A protein surface that mixes oily side chains with charged and polar ones sets a binder two tasks: to cover the nonpolar parts closely, and to give any polar group it buries a partner in place of water. The site considered here, formed by helices and loops of a DUF305 domain-containing protein from Acrocarpospora, posed that problem for a 74-residue helical minibinder.

Target sequence: MRWAKILAFAAFLAVGCSGTADAEDPDVRFSLEMITHHRQTLKLADMVKGRSTDTFVTGLATKLRTGERTEIDVMSNWLTMWNMPLPKGATYQMTGSATTADFTALQSRTGPEFDQMWLTTLSKHLTTGVMMAQIVVATGDHAPTGDLARRIVREQRQEIADIGQHLT

Starting binder: RERARRRAARLARRLPPADRRTFLRAVDFYARRVGDDFADLFVEYNAERLSDKALAKLARYFGGLDGGDLEDFL

This is the structural model for those sequences.
Amino acid sequence: MRWAKILAFAAFLAVGCSGTADAEDPDVRFSLEMITHHRQTLKLADMVKGRSTDTFVTGLATKLRTGERTEIDVMSNWLTMWNMPLPKGATYQMTGSATTADFTALQSRTGPEFDQMWLTTLSKHLTTGVMMAQIVVATGDHAPTGDLARRIVREQRQEIADIGQHLT
Amino acid sequence: RERARRRAARLARRLPPADRRTFLRAVDFYARRVGDDFADLFVEYNAERLSDKALAKLARYFGGLDGGDLEDFL
């Protein structure tokens, strides 16, 4: 059972070009997809400076920027340890994540119009991330990945709820 | 909703009968909580790509959660 993963890992090292074989492992797929997802979160957070004076928005952006950058580093280290390439571009972008159209629409806004669209976009984006984390909690075998994923579910569900209250 | 439900029913056939009802109930609860599009994503993209072993783990994980625990998780 674990032997097949060892053989696939060894074959991947020997060939050096077959990155998709290990991407079927739930723990590996989570890191690939969540790094891509977190990079989109950082892009959203970076848009807030100069566009918002709402302290809920600016505070949330600051928290996400710090926390998600740290989590990218952790998952990147796991991928390196597994001899997996770091994700590039939109290869592992999940449906439901923030899109190019979302970023374009946000770029043309400031003030309360920016705040409302940014919070709505972020809420949908975080909901996708929570789903990704829930799946690896249920299916993964790597304990540190499960610990990170459970924390993401707990913290980002609270952020989604707080966004909902703020928009009411 | 109909699409996610049909796909979930197909996945459920890969489960022992004891786990099917619980899996389908969890998918329905998930769809109501976070919306039909995300239920489609859950079923079609991630759950359908799981091995039989991983799918059984997913079903048993949700089956082991009672109603309150499932609601708190999802």

All structures and effects on binding were computed, with outcomes reflecting how a model judged each predicted interface, and nothing was measured. Each variant was compared with the parent sequence, the best design up to that point. The starting binder could not be placed on the target with confidence.

## Variant 1

Changing the binder's tyrosine 30 to leucine, tyrosine 45 to isoleucine and phenylalanine 73 to glutamate reduced predicted binding. All three changes removed aromatic rings, but with neither design reliably positioned, no contact could explain the result.

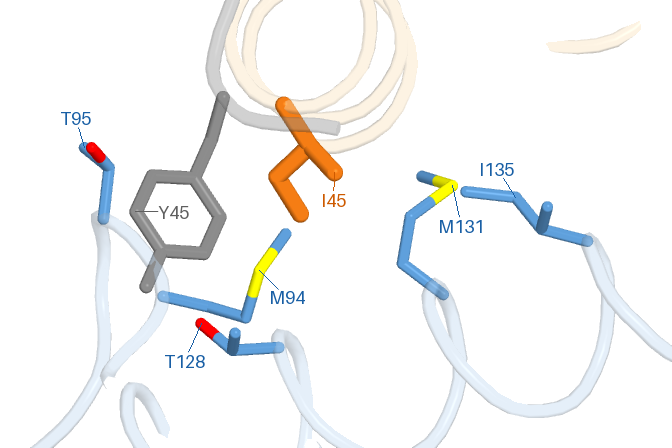
Tyrosine 45 to isoleucine near target Met94, Met131 and Ile135, with the old binder laid onto the new pose, the old side chain gray, the new one orange and target residues blue. In every panel, a dashed line is a polar contact in that particular model; some don't hold up in repeat predictions, and the text doesn't count them.

## Variant 2

Tyrosine 45 to glutamine with leucine 58 to arginine scored below the parent sequence. Both positions became more polar, and the binding mode remained too uncertain to interpret.

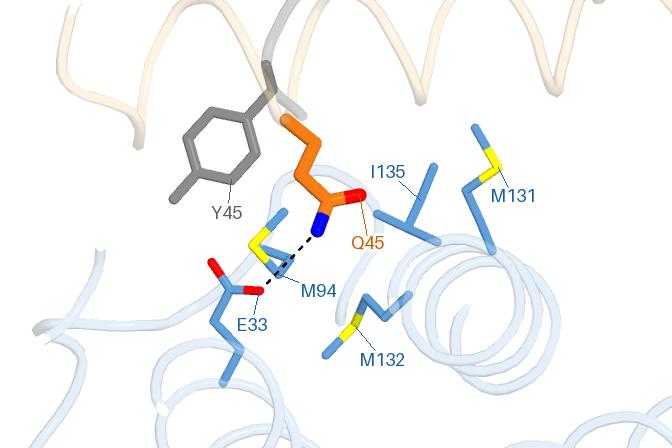
Tyrosine 45 to glutamine near target Glu33, Met94 and Met131.

## Variant 3

Lysine 57 to glutamate gave a predicted loss. This reversed a charge on the binder's fourth helix, though again there were no dependable contacts to compare.

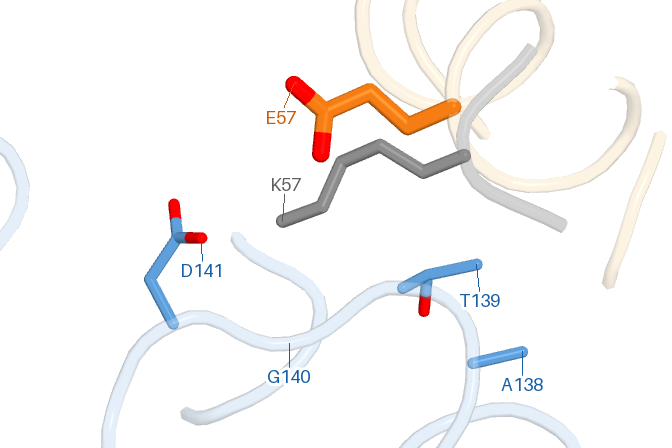
Lysine 57 to glutamate near target Thr139, Gly140 and Asp141.

## Variant 4

With tyrosine 61 to phenylalanine, predicted binding was greatly improved. The binder now adopted a well-defined position, with Phe61, on its fourth helix, resting against target Val137 and Ala138. The change removed only a hydroxyl, which may have been costly to bury against these nonpolar side chains. This variant became the parent sequence.

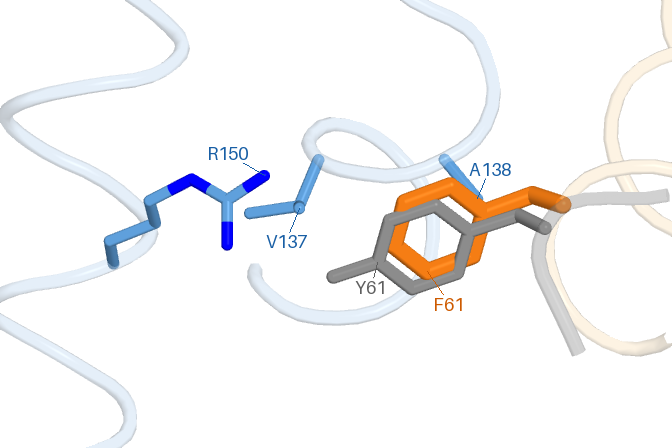
Tyrosine 61 to phenylalanine beside target Val137, Ala138 and Arg150.

## Variant 5

Phenylalanine 38 to tyrosine and phenylalanine 73 to arginine together caused a large predicted loss, leaving the binder's placement uncertain. Phe38 had lain against target Lys124 and Thr127. Phe73 had covered target Gln134 and Val137 while making a backbone hydrogen bond to Gln134. Added polarity at either site could have been responsible.

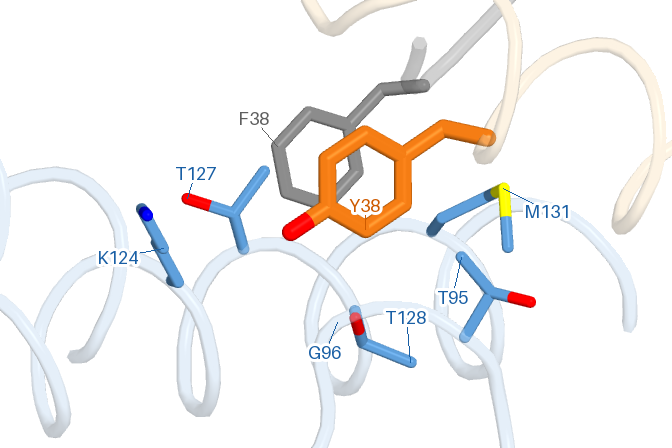
Phenylalanine 38 to tyrosine near target Lys124, Thr127 and Met131.

## Variant 6

The predicted effect of leucine 41 to asparagine was strongly negative. On the binder's third helix, Asn41 kept leucine's contacts with target Thr95 and Met131 and added a hydrogen bond to the Thr95 backbone. Binder Tyr45, however, lost contact with Met131. In this sequence, the new bond apparently did not make up for poorer nonpolar packing nearby.

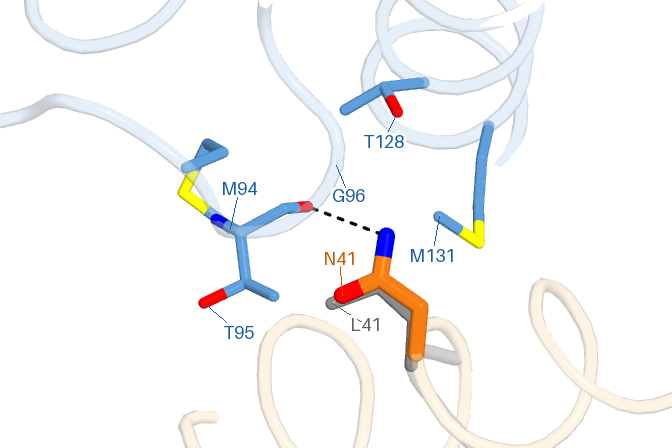
Leucine 41 to asparagine near target Thr95 and Met131.

## Variant 7

Asparagine 46 to histidine, arginine 49 to tyrosine and leucine 74 to aspartate scored far below the parent sequence, with no reliable binding mode. Asn46 had only grazed target Ile135, as Leu74 had target Gln134 and Arg157. Arg49 had formed a salt bridge with target Glu33 and lain against Met94 and the like-charged Arg29. Losing that bridge was a plausible cause, but was not tested alone.

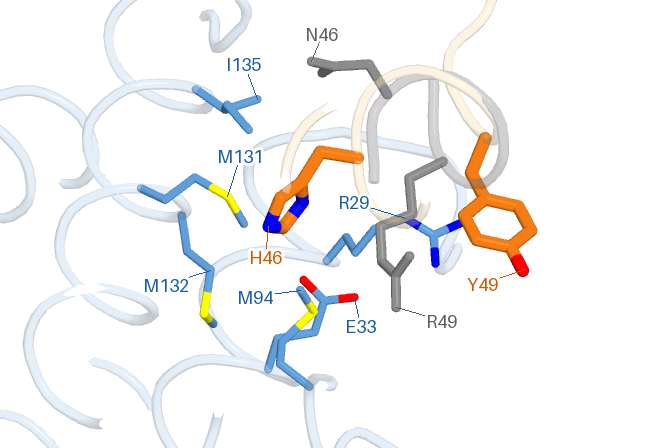
Arginine 49 to tyrosine and asparagine 46 to histidine near target Arg29, Glu33 and Ile135, with the variant laid onto the earlier design's pose.

## Variant 8

Tyrosine 45 to histidine with leucine 58 to valine was predicted to diminish binding sharply. Tyr45 had hydrogen-bonded to target Glu33 and nestled against Glu33, Met94, Met131 and Ile135, whereas histidine retained only Met94. Leu58 had pressed against target Thr139, while valine merely brushed it and Ala138. Both replacements seemed too short to fill the space.

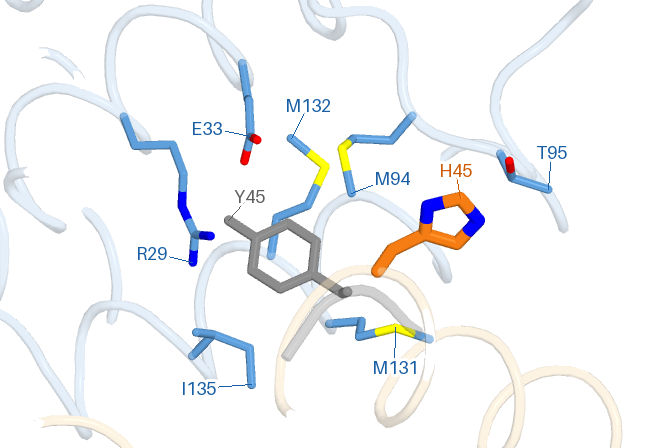
Tyrosine 45 to histidine among target Glu33, Met94, Met131 and Ile135.

## Variant 9

Valine 34 to asparagine, tyrosine 45 to arginine and phenylalanine 61 to leucine greatly reduced predicted binding, and the binder lost its defined position. Val34 had made only slight contact with target Thr127, so removal of the better-seated rings at 45 and 61 was the likelier explanation.

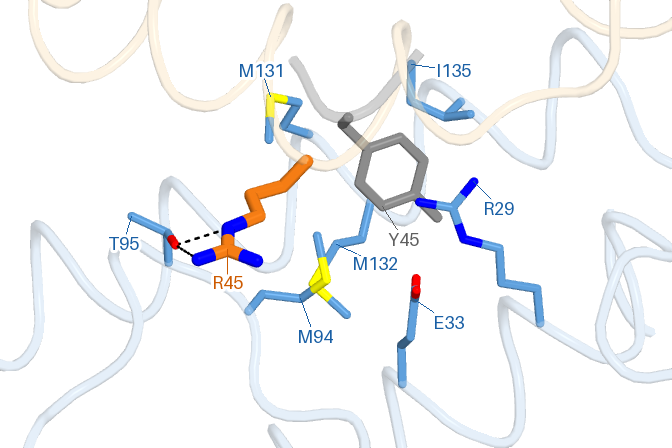
Tyrosine 45 to arginine near target Glu33, Met94 and Met131.

## Variant 10

For asparagine 46 to phenylalanine, lysine 57 to glutamine and phenylalanine 73 to threonine, the predicted loss was large and the docking uncertain. Lys57 had lain along target Thr139, hydrogen-bonded to the backbone of Thr139 and Gly140, and paired with Asp141. Neutral glutamine could not supply that salt bridge, although the new bulk at 46 or the missing ring at 73 might also have mattered.

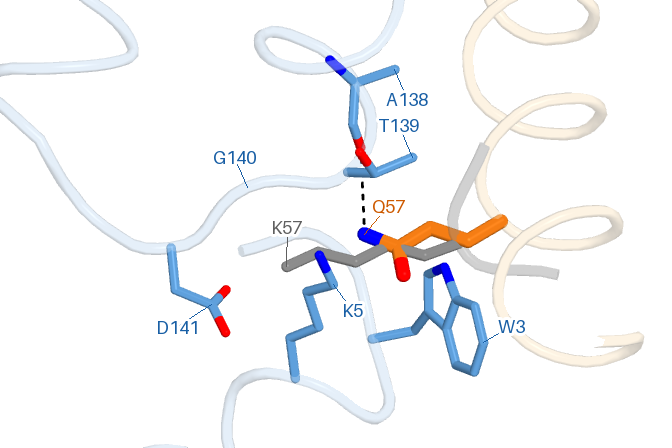
Lysine 57 to glutamine near target Thr139, Gly140 and Asp141.

## Variant 11

Combining valine 34 to leucine with phenylalanine 61 to aspartate had a strongly negative predicted effect, and no dependable complex emerged. Aspartate offered a carboxylate where a ring had covered target Val137 and Ala138, probably a poor exchange given the cost of dehydrating a charge. The contribution of Leu34 could not be separated.

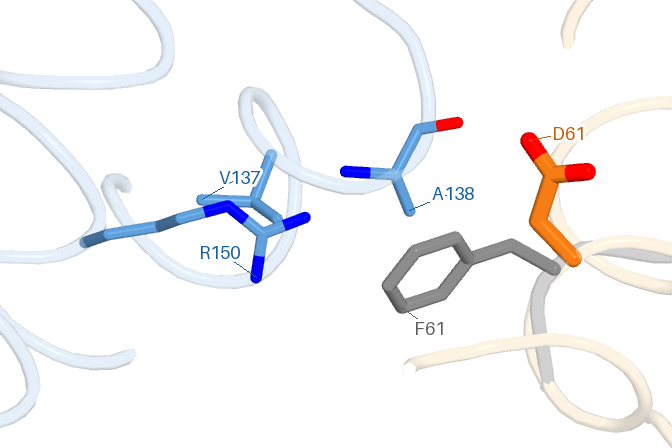
Phenylalanine 61 to aspartate near target Val137 and Ala138, with the variant laid onto the earlier design's pose.

## Variant 12

Asparagine 46 to leucine with lysine 57 to arginine gave a predicted gain. Leu46 settled against target Ile135, a nonpolar partner that asparagine had hardly reached. Arg57 preserved lysine's interactions with the target loop, including the Asp141 salt bridge. Binder Tyr30 and Leu41 both lost contact with target Met131. Either change might have supplied the benefit, and both entered the parent sequence.

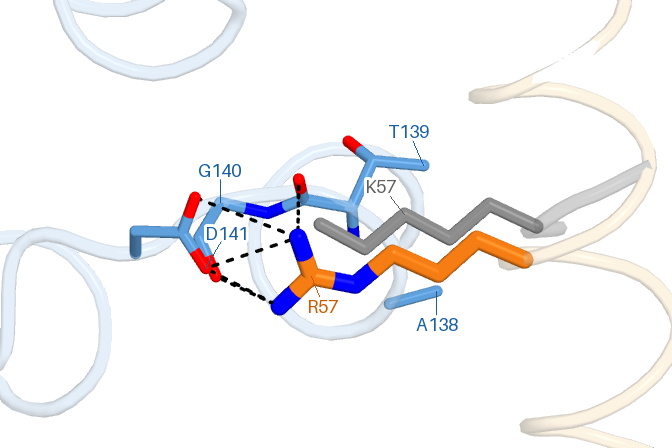
Lysine 57 to arginine beside target Thr139, Gly140 and Asp141.

## Variant 13

Phenylalanine 42 to histidine scored below the parent sequence. The third-helix Phe42 had spanned target Met131 and Ile135, while histidine lay against Met131 and Thr127. Elsewhere, binder Leu50 gained contact with Ile135 and Leu58 lost target Ala138. A polar ring probably suited this oily patch less well.

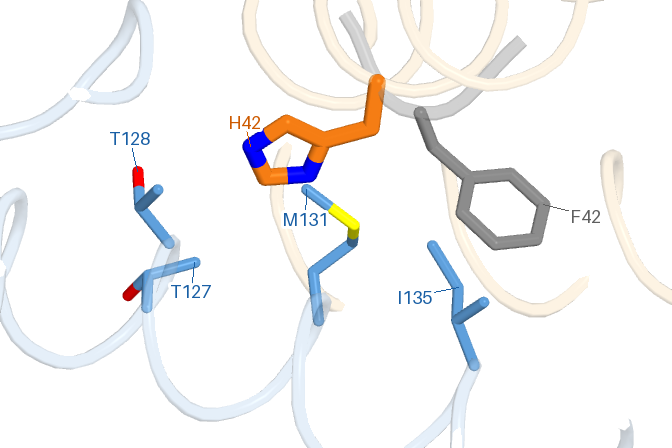
Phenylalanine 42 to histidine near target Thr127, Met131 and Ile135.

## Variant 14

Aspartate 36 to glutamate, leucine 41 to asparagine and phenylalanine 42 to methionine were together predicted to boost binding, and all three joined the parent sequence. Position 36 had no lasting target contact before or after. Asn41 stayed against target Thr95, Met42 kept Met131 but gave up Ile135, and binder Tyr30 regained Met131.

Asn41 had been costly in variant 6. Here the leucine it replaced was already out of contact with Met131, so there may have been less to lose. No single change could be credited with the gain.

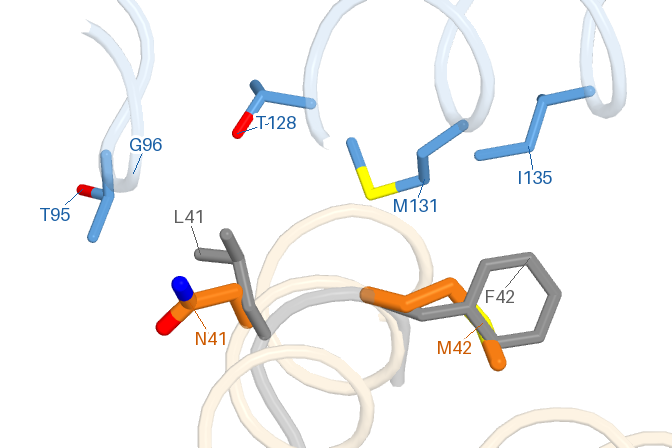
Leucine 41 to asparagine and phenylalanine 42 to methionine near target Thr95, Met131 and Ile135.

## Variant 15

Arginine 13 to glutamate with valine 34 to asparagine left predicted binding essentially unchanged, and the parent sequence was kept. Position 13, on the first helix, made no steady target contact. Asn34 touched target Thr127 more lightly than valine had, and binder Glu71 lost its backbone hydrogen bond to target Arg157. New contacts, including binder Tyr45 with target Met132 and Leu50 with Ile135, may have compensated.

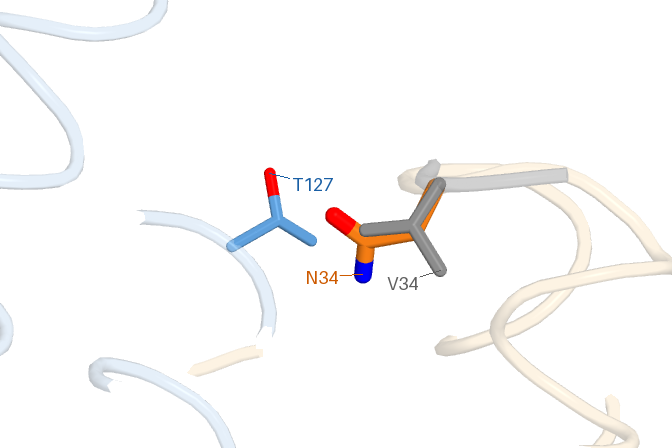
Valine 34 to asparagine beside target Thr127.

## Variant 16

Tyrosine 45 to arginine, this time alone, produced a large predicted loss and left the binder without a reliable position. Arginine might in principle have paired with target Glu33, but tyrosine had bonded to that residue while also covering Met94, Met131 and Ile135. A flexible, charged side chain apparently could not do both jobs.

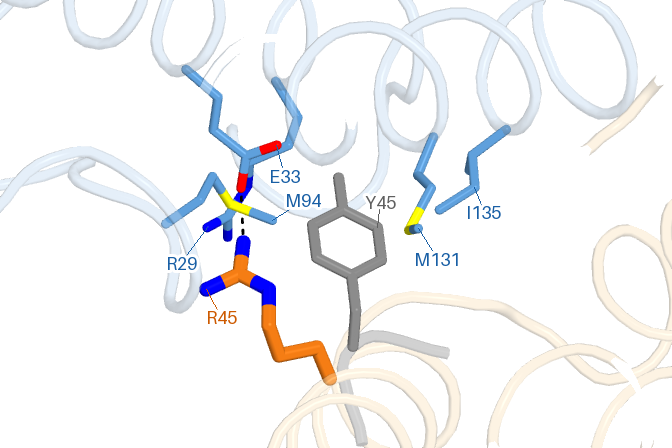
Tyrosine 45 to arginine among target Glu33, Met94, Met131 and Ile135.

## Variant 17

Threonine 22 to serine scored about level with the parent sequence and was not adopted. Neither side chain on the second helix engaged the target steadily. Binder Leu58 lost target Ile135 and Ala138, and Phe73 lost Val153, shifts with no evident link to the missing methyl group.

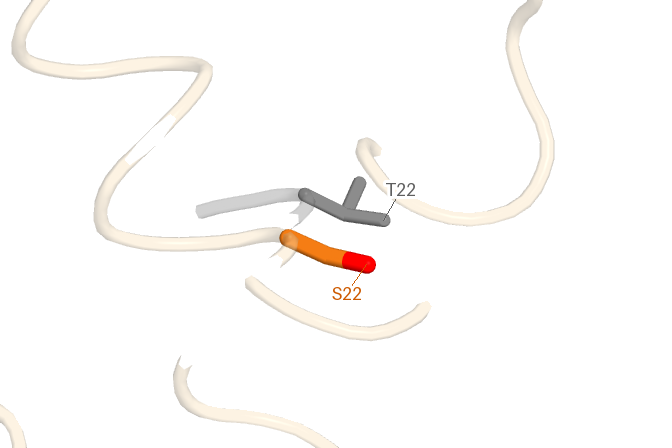
Threonine 22 to serine, with no target residue close enough to be drawn.

## The final design

Variant 14 was the best overall, with a confidently modelled interface and predicted binding far above the start. It carried Glu36, Asn41, Met42, Leu46, Arg57 and Phe61.

Final binder: RERARRRAARLARRLPPADRRTFLRAVDFYARRVGEDFADNMVEYLAERLSDKALARLARFFGGLDGGDLEDFL

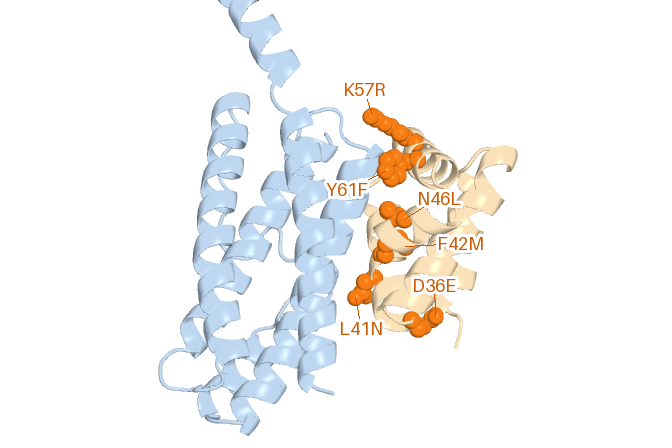
The final complex, with the target pale blue, the binder pale orange and side chains that differ from the start as orange spheres.

## What the target wanted

The predictions favored nonpolar cover over target Met131, Ile135, Val137 and Ala138. The clearest single-change evidence supported binder Phe61 against Val137 and Ala138, and Tyr45, whose ring covered Met94, Met131 and Ile135 while it hydrogen-bonded to Glu33. Binder Met42, Leu46 and Leu58 extended this cover, flanked by Phe38 at target Lys124 and Thr127 and by Phe73 at Gln134, Val137 and Val153, although their individual contributions were less certain.

Around that core, the favored designs kept positive side chains opposite target carboxylates: Arg49 facing Glu33, and lysine or arginine at 57 facing Asp141. Binder positions 13, 22 and 34 tolerated some change, while asparagine at 41 depended on the surrounding sequence. The predictions argued against a hydroxyl on the ring at 61, a negative charge at 57, histidine at 42 and replacing Tyr45.